# Editing a minibinder against a tetratricopeptide repeat protein

The target is a tetratricopeptide repeat protein from Nocardioides sp. R-C-SC26, and the sequence used may be just one domain of it. The binding site lies on two helical stretches rich in alanine, threonine and leucine.

Target: MSRTPHRLAALTLVGALAAGVAGCADDDPAAAPAGGTSSTGAADATTTLISTGLTQIQAQDYAGAQGTFTSVLALDPSNVYAHYNLGYIAQLEGRDDEARQRYEQALASDDAFAPALFNLAILTETDDLEAAVALYRRVIEASPDDAASHVRLGYALIHLGEKTEGQEMLDRGFELNPALANAEPPTYD

Starting binder, 64 residues: MSEKEKEREILKEAVIRYVEAIKAGKKEEAKRIDRETMERVKKEGYSEEFIKHLSDLFKPLAKQ

Co-folded model of the target and the binder:
Amino acid sequence: MSRTPHRLAALTLVGALAAGVAGCADDDPAAAPAGGTSSTGAADATTTLISTGLTQIQAQDYAGAQGTFTSVLALDPSNVYAHYNLGYIAQLEGRDDEARQRYEQALASDDAFAPALFNLAILTETDDLEAAVALYRRVIEASPDDAASHVRLGYALIHLGEKTEGQEMLDRGFELNPALANAEPPTYD
Amino acid sequence: MSEKEKEREILKEAVIRYVEAIKAGKKEEAKRIDRETMERVKKEGYSEEFIKHLSDLFKPLAKQ
Repeated sequence: MSRTPHRLAALTLVGALAAGVAGCADDDPAAAPAGGTSSTGAADATTTLISTGLTQIQAQDYAGAQGTFTSVLALDPSNVYAHYNLGYIAQLEGRDDEARQRYEQALASDDAFAPALFNLAILTETDDLEAAVALYRRVIEASPDDAASHVRLGYALIHLGEKTEGQEMLDRGFELNPALANAEPPTYD
Repeated sequence: MSEKEKEREILKEAVIRYVEAIKAGKKEEAKRIDRETMERVKKEGYSEEFIKHLSDLFKPLAKQ
């Protein structure tokens, strides 16, 4: 389809992500190293591959990034960031069914992973705006100060006829990030 | 063990060893791991798709 599907640049997709603090996983430091360096080495390798994949995305080397994140899944099949970034690449390239499957895989590993919830909600708007609303509510539950999700929830609610709650969500989102008031509202065909 | 499971184990072992070598400052050891892994998978007759995947993976890791 030649038409750009959405004017999402102003309320943009959450982009490529690394683990913020790789060791932030709630590792028990009292646990003895299981099998020596192998499990620690896998975590280091996973972190390095994720960083490599992000650099490849920034360089628009999507084929390279796909291979790199697929290698992350070889080391850690449930890795939230690998599934999420593969979904993001698919979405950028217009492969929406693949993107949805990848975001759902990320959510199977972490059902409160706000970036996947947000991008999946955007994919869902055109097919089922009420389902997209439910996803945006989950983003806010996981990240109460996420301005973009408040704004998108607000516009969706207004369109569905829930004007009072919708306006409250818009007002909250614009309070959190006033620049979003300059963004073009989404359209719902 | 299936061929895909063998490929995953080779990739996992190679990447872990490579990253450990780089973090320890052992650049020549990392190059050796790359070379030996590539020689092994070519000699043992793994698919060209898997061999290309490993080659494409080691290139960006070498720039770390």

The site spans target residues Gly41 to Gln56 and Gly67 to Leu75, which the binder meets mainly with its first and third helices. Nothing here was measured: all structures and effects on binding are computed. Each step makes one edit to the template, meaning the best design so far, and the edit is dropped unless it is said to be kept.

## Step 1: I16Q

The binder's Ile16, in helix 1, rests against the target's Gly41, Ala42 and Leu75. Is binding enhanced by I16Q?

No, it is predicted to be greatly diminished, and the variant cannot be placed reliably on the target. This patch probably needs a nonpolar cover, as it offers few partners for glutamine's amide.

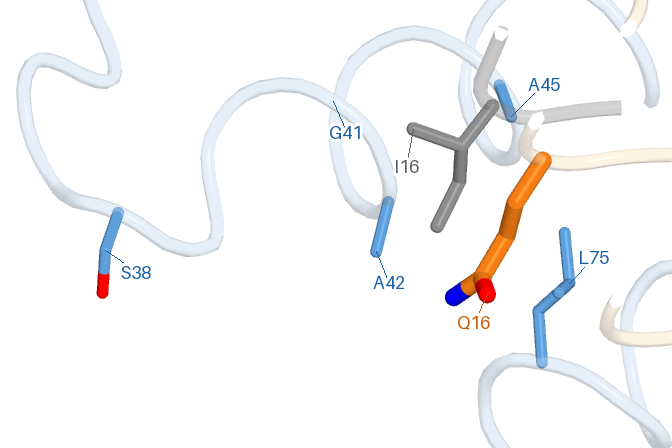
I16Q near the target's Gly41, Ala42 and Leu75, with the old side chain in gray, the new one in orange and target residues in blue. Only one of the repeated predictions is pictured each time, with dashes for its possible hydrogen bonds; only those that persist from model to model count as bonds in the text.

## Step 2: V41I

The binder's Val41, in helix 2, has no lasting contact with the target. Weaker or stronger: the binder with V41I?

Much weaker in the prediction, with no dependable binding arrangement. Contacts do not explain this, though the extra methyl group might disturb the binder's own packing.

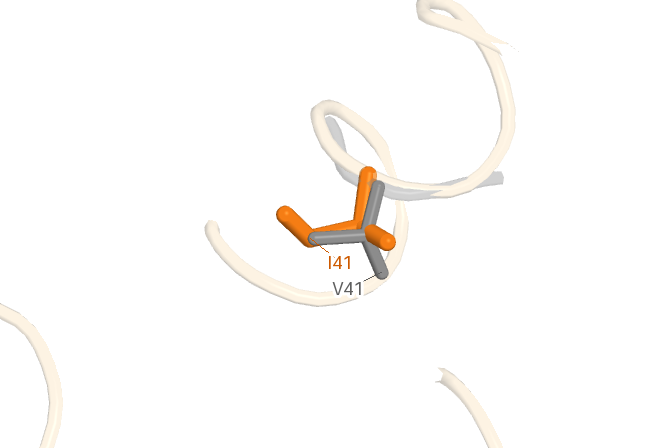
V41I, with no target residue close enough to draw.

## Step 3: S2T

Ser2 sits in the loop at the binder's N-terminus, clear of the target. Would S2T be considered an affinity-maturing change?

No, predicted affinity stays about flat. Threonine makes no steady contact either, so this conservative swap probably goes unfelt at the interface.

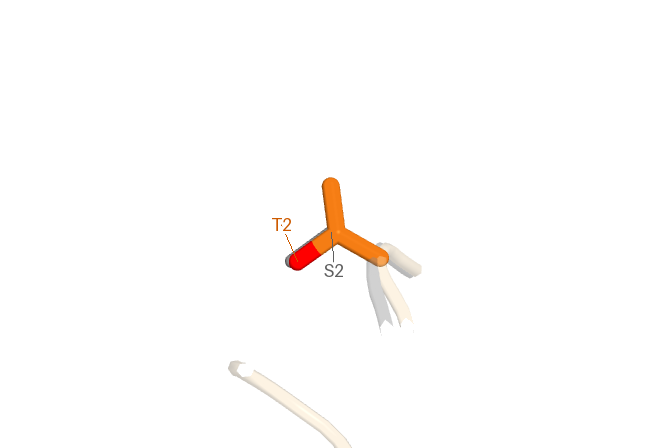
S2T, with no target residue in range.

## Step 4: L11K

Leu11, in the binder's first helix, lies against the target's Ser71. Does L11K strengthen the binder's hold?

No, modelled binding gets far weaker, and the docking becomes uncertain. Lysine likely brings a charge into a sheltered spot with no acidic target residue to balance it.

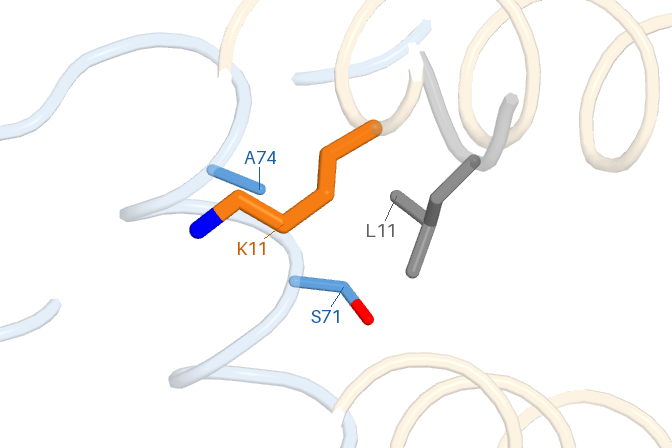
L11K beside the target's Ser71 and Ala74.

## Step 5: L57W

The binder's Leu57, in helix 3, nestles against the target's Leu49 and Ser71. Does the L57W variant show enhanced binding?

No, binding is expected to fall sharply, and no trustworthy complex emerges. Tryptophan is hydrophobic too, but its broad, rigid rings probably cannot fit the space leucine fills.

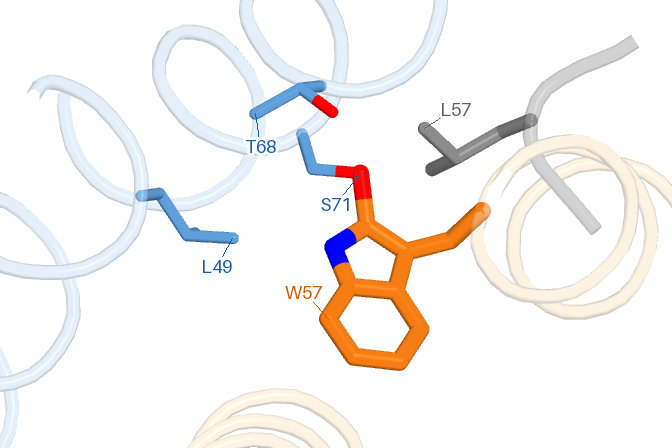
L57W among the target's Leu49, Thr68 and Ser71.

## Step 6: V15K

Val15, on binder helix 1, touches the target's Leu49. Is the binder weaker or stronger with V15K?

Far weaker, by prediction, and its position on the target is unresolved. A long, charged side chain facing leucine would shed water with little in return, which may explain the loss.

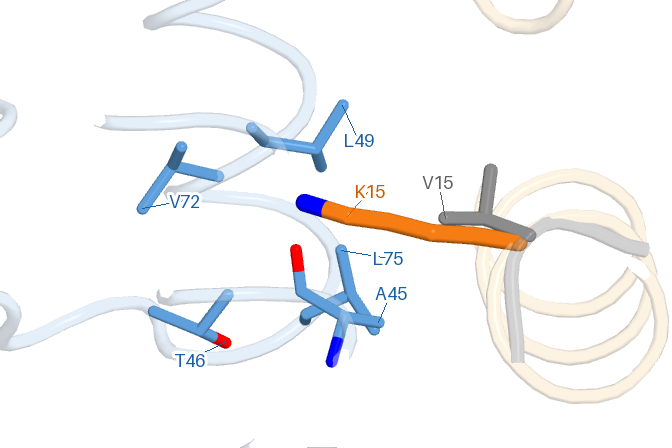
V15K near the target's Ala45, Leu49 and Leu75.

## Step 7: K23N

The binder's Lys23, late in helix 1, forms a salt bridge with the target's Asp44. Would K23N count as maturing affinity?

No, it erodes predicted affinity. Asn23 only grazes the target's Thr48, and the binder's Leu57 loses its packing against Leu49. Asparagine seems to lack the reach and charge needed to engage Asp44.

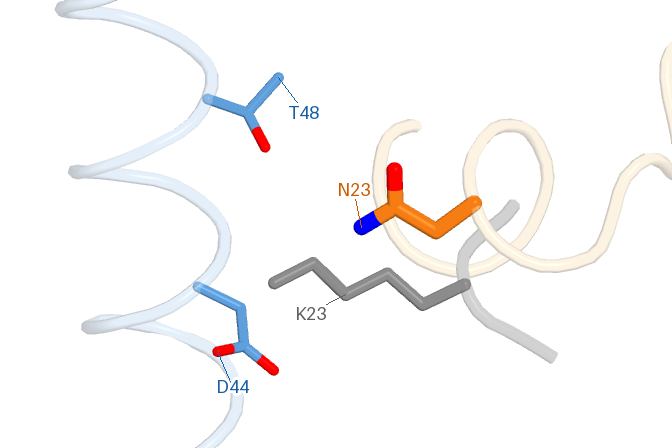
K23N with the target's Asp44 and Thr48.

## Step 8: L57Q

The binder's Leu57 contacts the target's Leu49 and Ser71 from helix 3. Does L57Q tighten that grip?

No, computed binding gets much weaker, with no reliable placement. Glutamine is close to leucine in size, which suggests that nonpolar character matters here as well as fit.

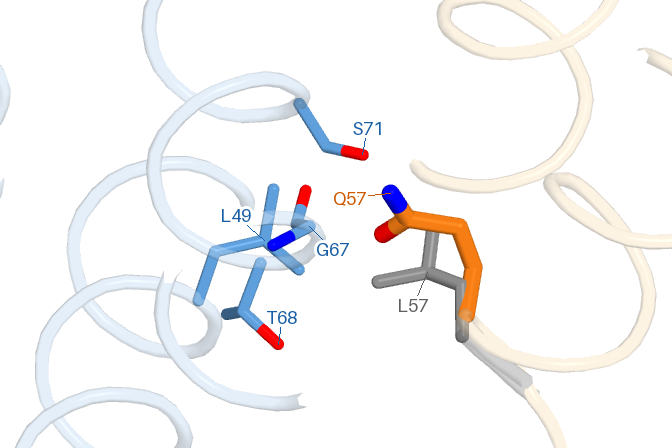
L57Q near the target's Leu49, Thr68 and Ser71.

## Step 9: L57Y

The same binder leucine, set against the target's Leu49 and Ser71, now becomes tyrosine. Is binding enhanced by L57Y?

No, the prediction has it greatly diminished, and the binder finds no convincing seat. Like tryptophan, tyrosine probably presents the wrong shape, and its hydroxyl would also need a partner.

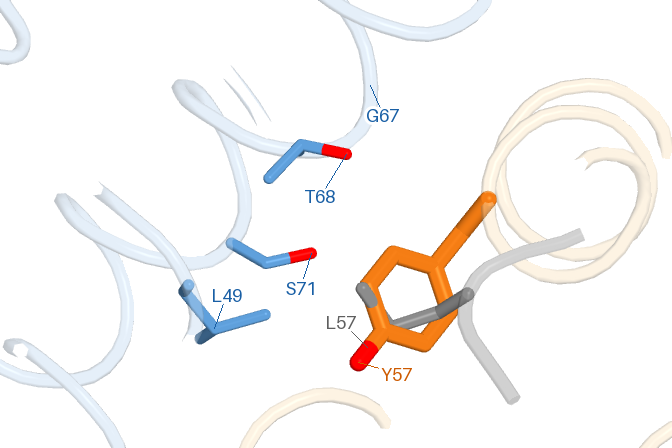
L57Y beside the target's Leu49, Gly67 and Ser71.

## Step 10: E20K

Glu20, in the binder's first helix, just brushes the target's Gly41. Weaker or stronger: the binder with E20K?

Stronger, as modelled, so the edit is kept in the template. Lys20 has no steady target contact, leaving the cause unclear. Reversing the charge may ease repulsion from the acidic target, whose Asp44 lies a helical turn from Gly41.

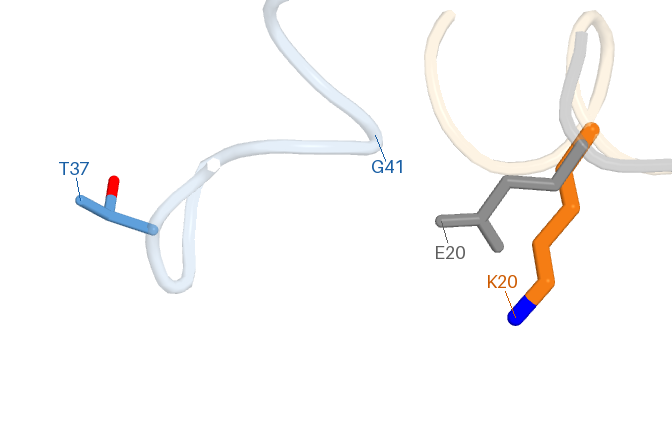
E20K near the target's Thr37 and Gly41.

## Step 11: L57D

In the template carrying E20K, the binder's Leu57 still sits on the target's Leu49 and Ser71. Would L57D be an affinity-maturing change?

No, expected affinity erodes severely, and the complex is left in doubt. Aspartate likely gives up leucine's nonpolar surface while burying an unpaired charge.

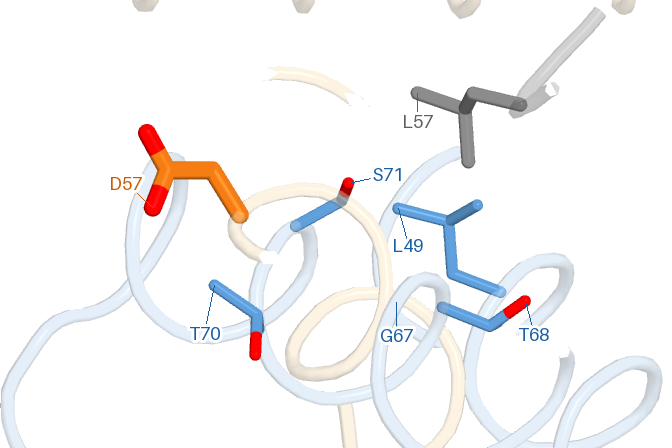
L57D among the target's Leu49, Thr68 and Ser71.

## Step 12: K23V

In this template, Lys23 of binder helix 1 only lightly touches the target's Asp44 and Thr48. Does K23V strengthen the hold?

No, predicted binding gets far weaker, with no credible docking. So light a contact hardly explains so large a loss. Valine, like asparagine, is short and uncharged and suits a helix less well than lysine, any of which could contribute.

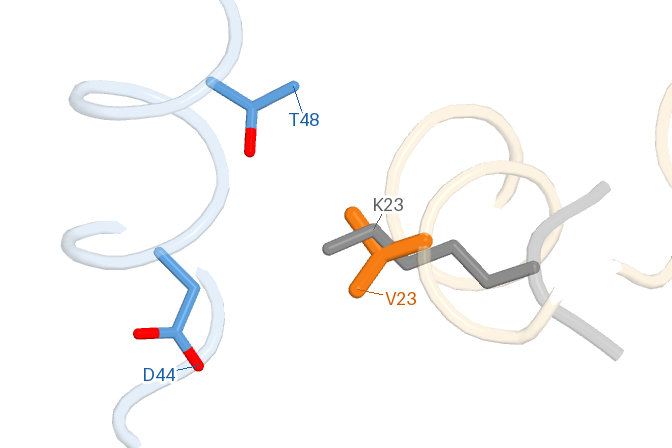
K23V with the target's Asp44 and Thr48.

## Step 13: D34E

The binder's Asp34, in helix 2, makes no steady target contact. Is binding enhanced in the D34E variant?

Yes, it is predicted to be enhanced, and D34E is kept alongside E20K. Glu34 also stays off the target, so contacts give no explanation. Glutamate favors helices more than aspartate does and may steady the fold.

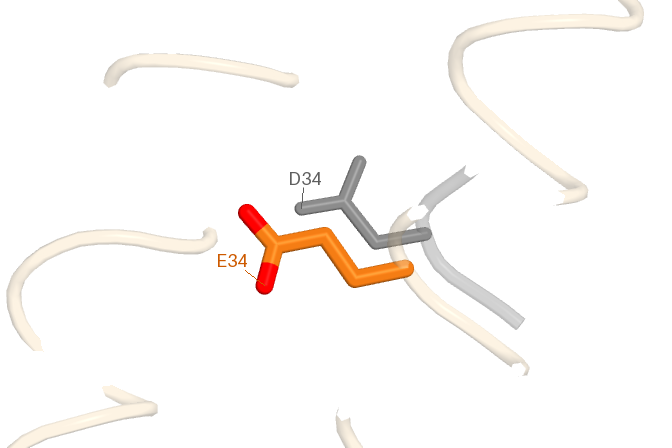
D34E, with no target residue near enough to show.

## Step 14: P60A

Pro60, near the end of binder helix 3, presses on the target's Thr52. Does P60A make the binder weaker or stronger?

Stronger in the computation, and the edit is kept. Ala60 merely skims the target's Thr52 and Gln56, and the binder's Gln64 loses its hydrogen bond to Thr52. The gain may instead come from the backbone, since alanine can donate the helical hydrogen bond that proline cannot.

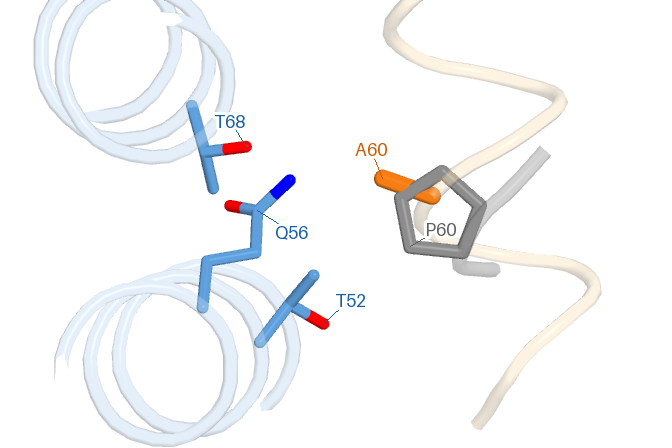
P60A near the target's Thr52 and Gln56.

## Step 15: V19I

The binder's Val19, in helix 1, covers the target's Asp44, Ala45 and Thr48. Would V19I be considered affinity-maturing?

No, modelled affinity stays roughly level. Ile19 packs against Ala45 and Thr48 but no longer Asp44, and the binder's Leu57 loses its contact with Leu49. The extra methyl group appears to be accommodated without improving the fit.

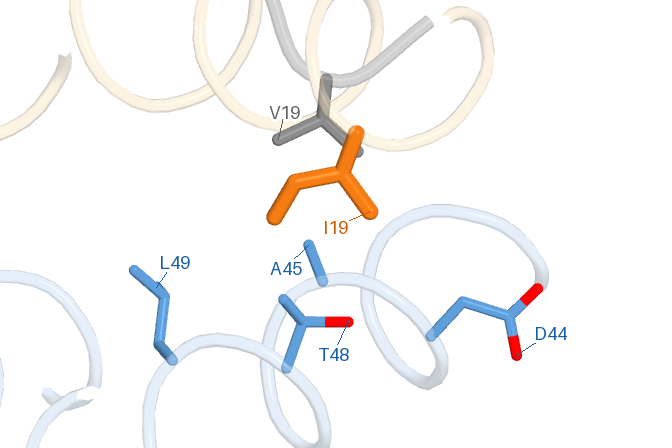
V19I against the target's Asp44, Ala45 and Thr48.

## Step 16: L61W

Leu61, on binder helix 3, now makes only glancing contact with the target's Thr48, Leu49 and Thr52. Does L61W strengthen how the binder holds on?

No, binding is expected to weaken drastically, and no dependable arrangement appears. Light contact need not mean spare room, and tryptophan may crowd the target or the binder's own helices.

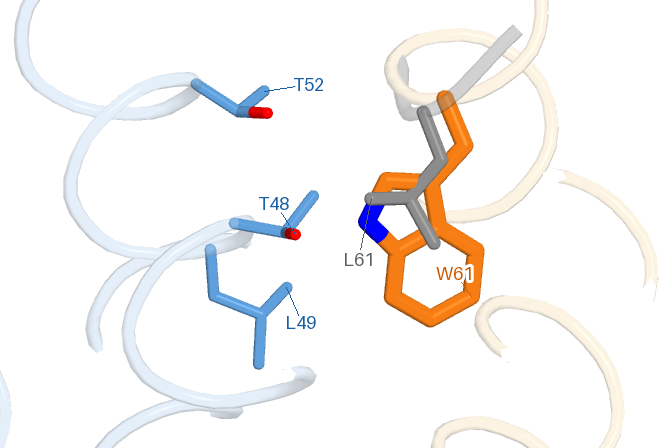
L61W by the target's Thr48, Leu49 and Thr52.

## Step 17: L57Y

With E20K, D34E and P60A in place, the binder's Leu57 packs against the target's Leu49, Thr68 and Ser71. Is binding enhanced by L57Y in this setting?

No, predicted binding is again greatly diminished and the placement uncertain. The same result on two templates points to a local mismatch with the aromatic ring.

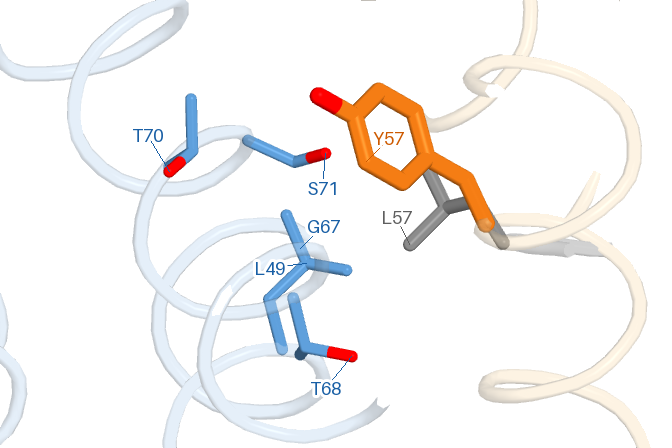
L57Y near the target's Leu49, Thr68 and Ser71.

## Step 18: K12W

The binder's Lys12, in helix 1, leans on the target's Leu75. Weaker or stronger: the binder with K12W?

Far weaker, according to the prediction. Trp12 keeps Leu75 and adds the target's Ala32, Pro33 and Ala42, while the binder's Ile16 picks up Thr37. The added contacts do not explain the loss, though those before the target's helix involve a probably flexible stretch that may be costly to pin down.

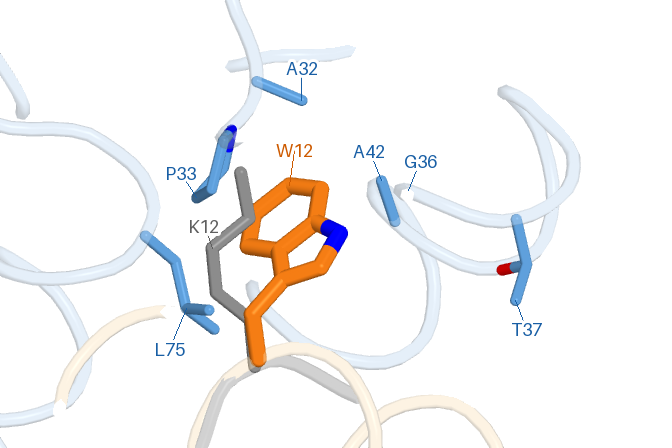
K12W with the target's Ala32, Pro33, Ala42 and Leu75.

## What the target wants

The best design carries E20K, D34E and P60A. It is predicted to bind far better than the start, with a confidently modelled interface.

Its sequence: MSEKEKEREILKEAVIRYVKAIKAGKKEEAKRIERETMERVKKEGYSEEFIKHLSDLFKALAKQ

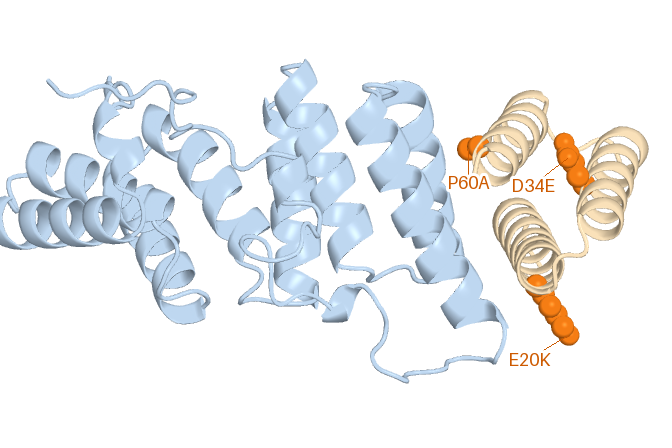
The whole final complex, with the target pale blue, the binder pale orange and the side chains that differ from the start as orange spheres.

The predictions favor a center of modest aliphatic side chains: binder Leu11 on target Ser71, Val15 on Leu49, Ile16 on Gly41 and Ala42, valine or isoleucine at 19 on Ala45 and Thr48, and Leu57 on Leu49, Thr68 and Ser71. Around it, they favor long, positive lysines at binder positions 12 and 23, by the target's Leu75 and Asp44. The binder's Arg8 on Ala74, Gln64 on Thr52 and His53, hydrogen-bonded to Ser71, complete the interface but were never varied.

The predicted gains come from positions with little or no target contact afterward: lysine at 20, glutamate at 34 and alanine at 60. The predictions argue against polar or charged replacements in the center, aromatic bulk at 12, 57 or 61, short neutral side chains at 23, and isoleucine at 41, even though that binder position lies away from the target.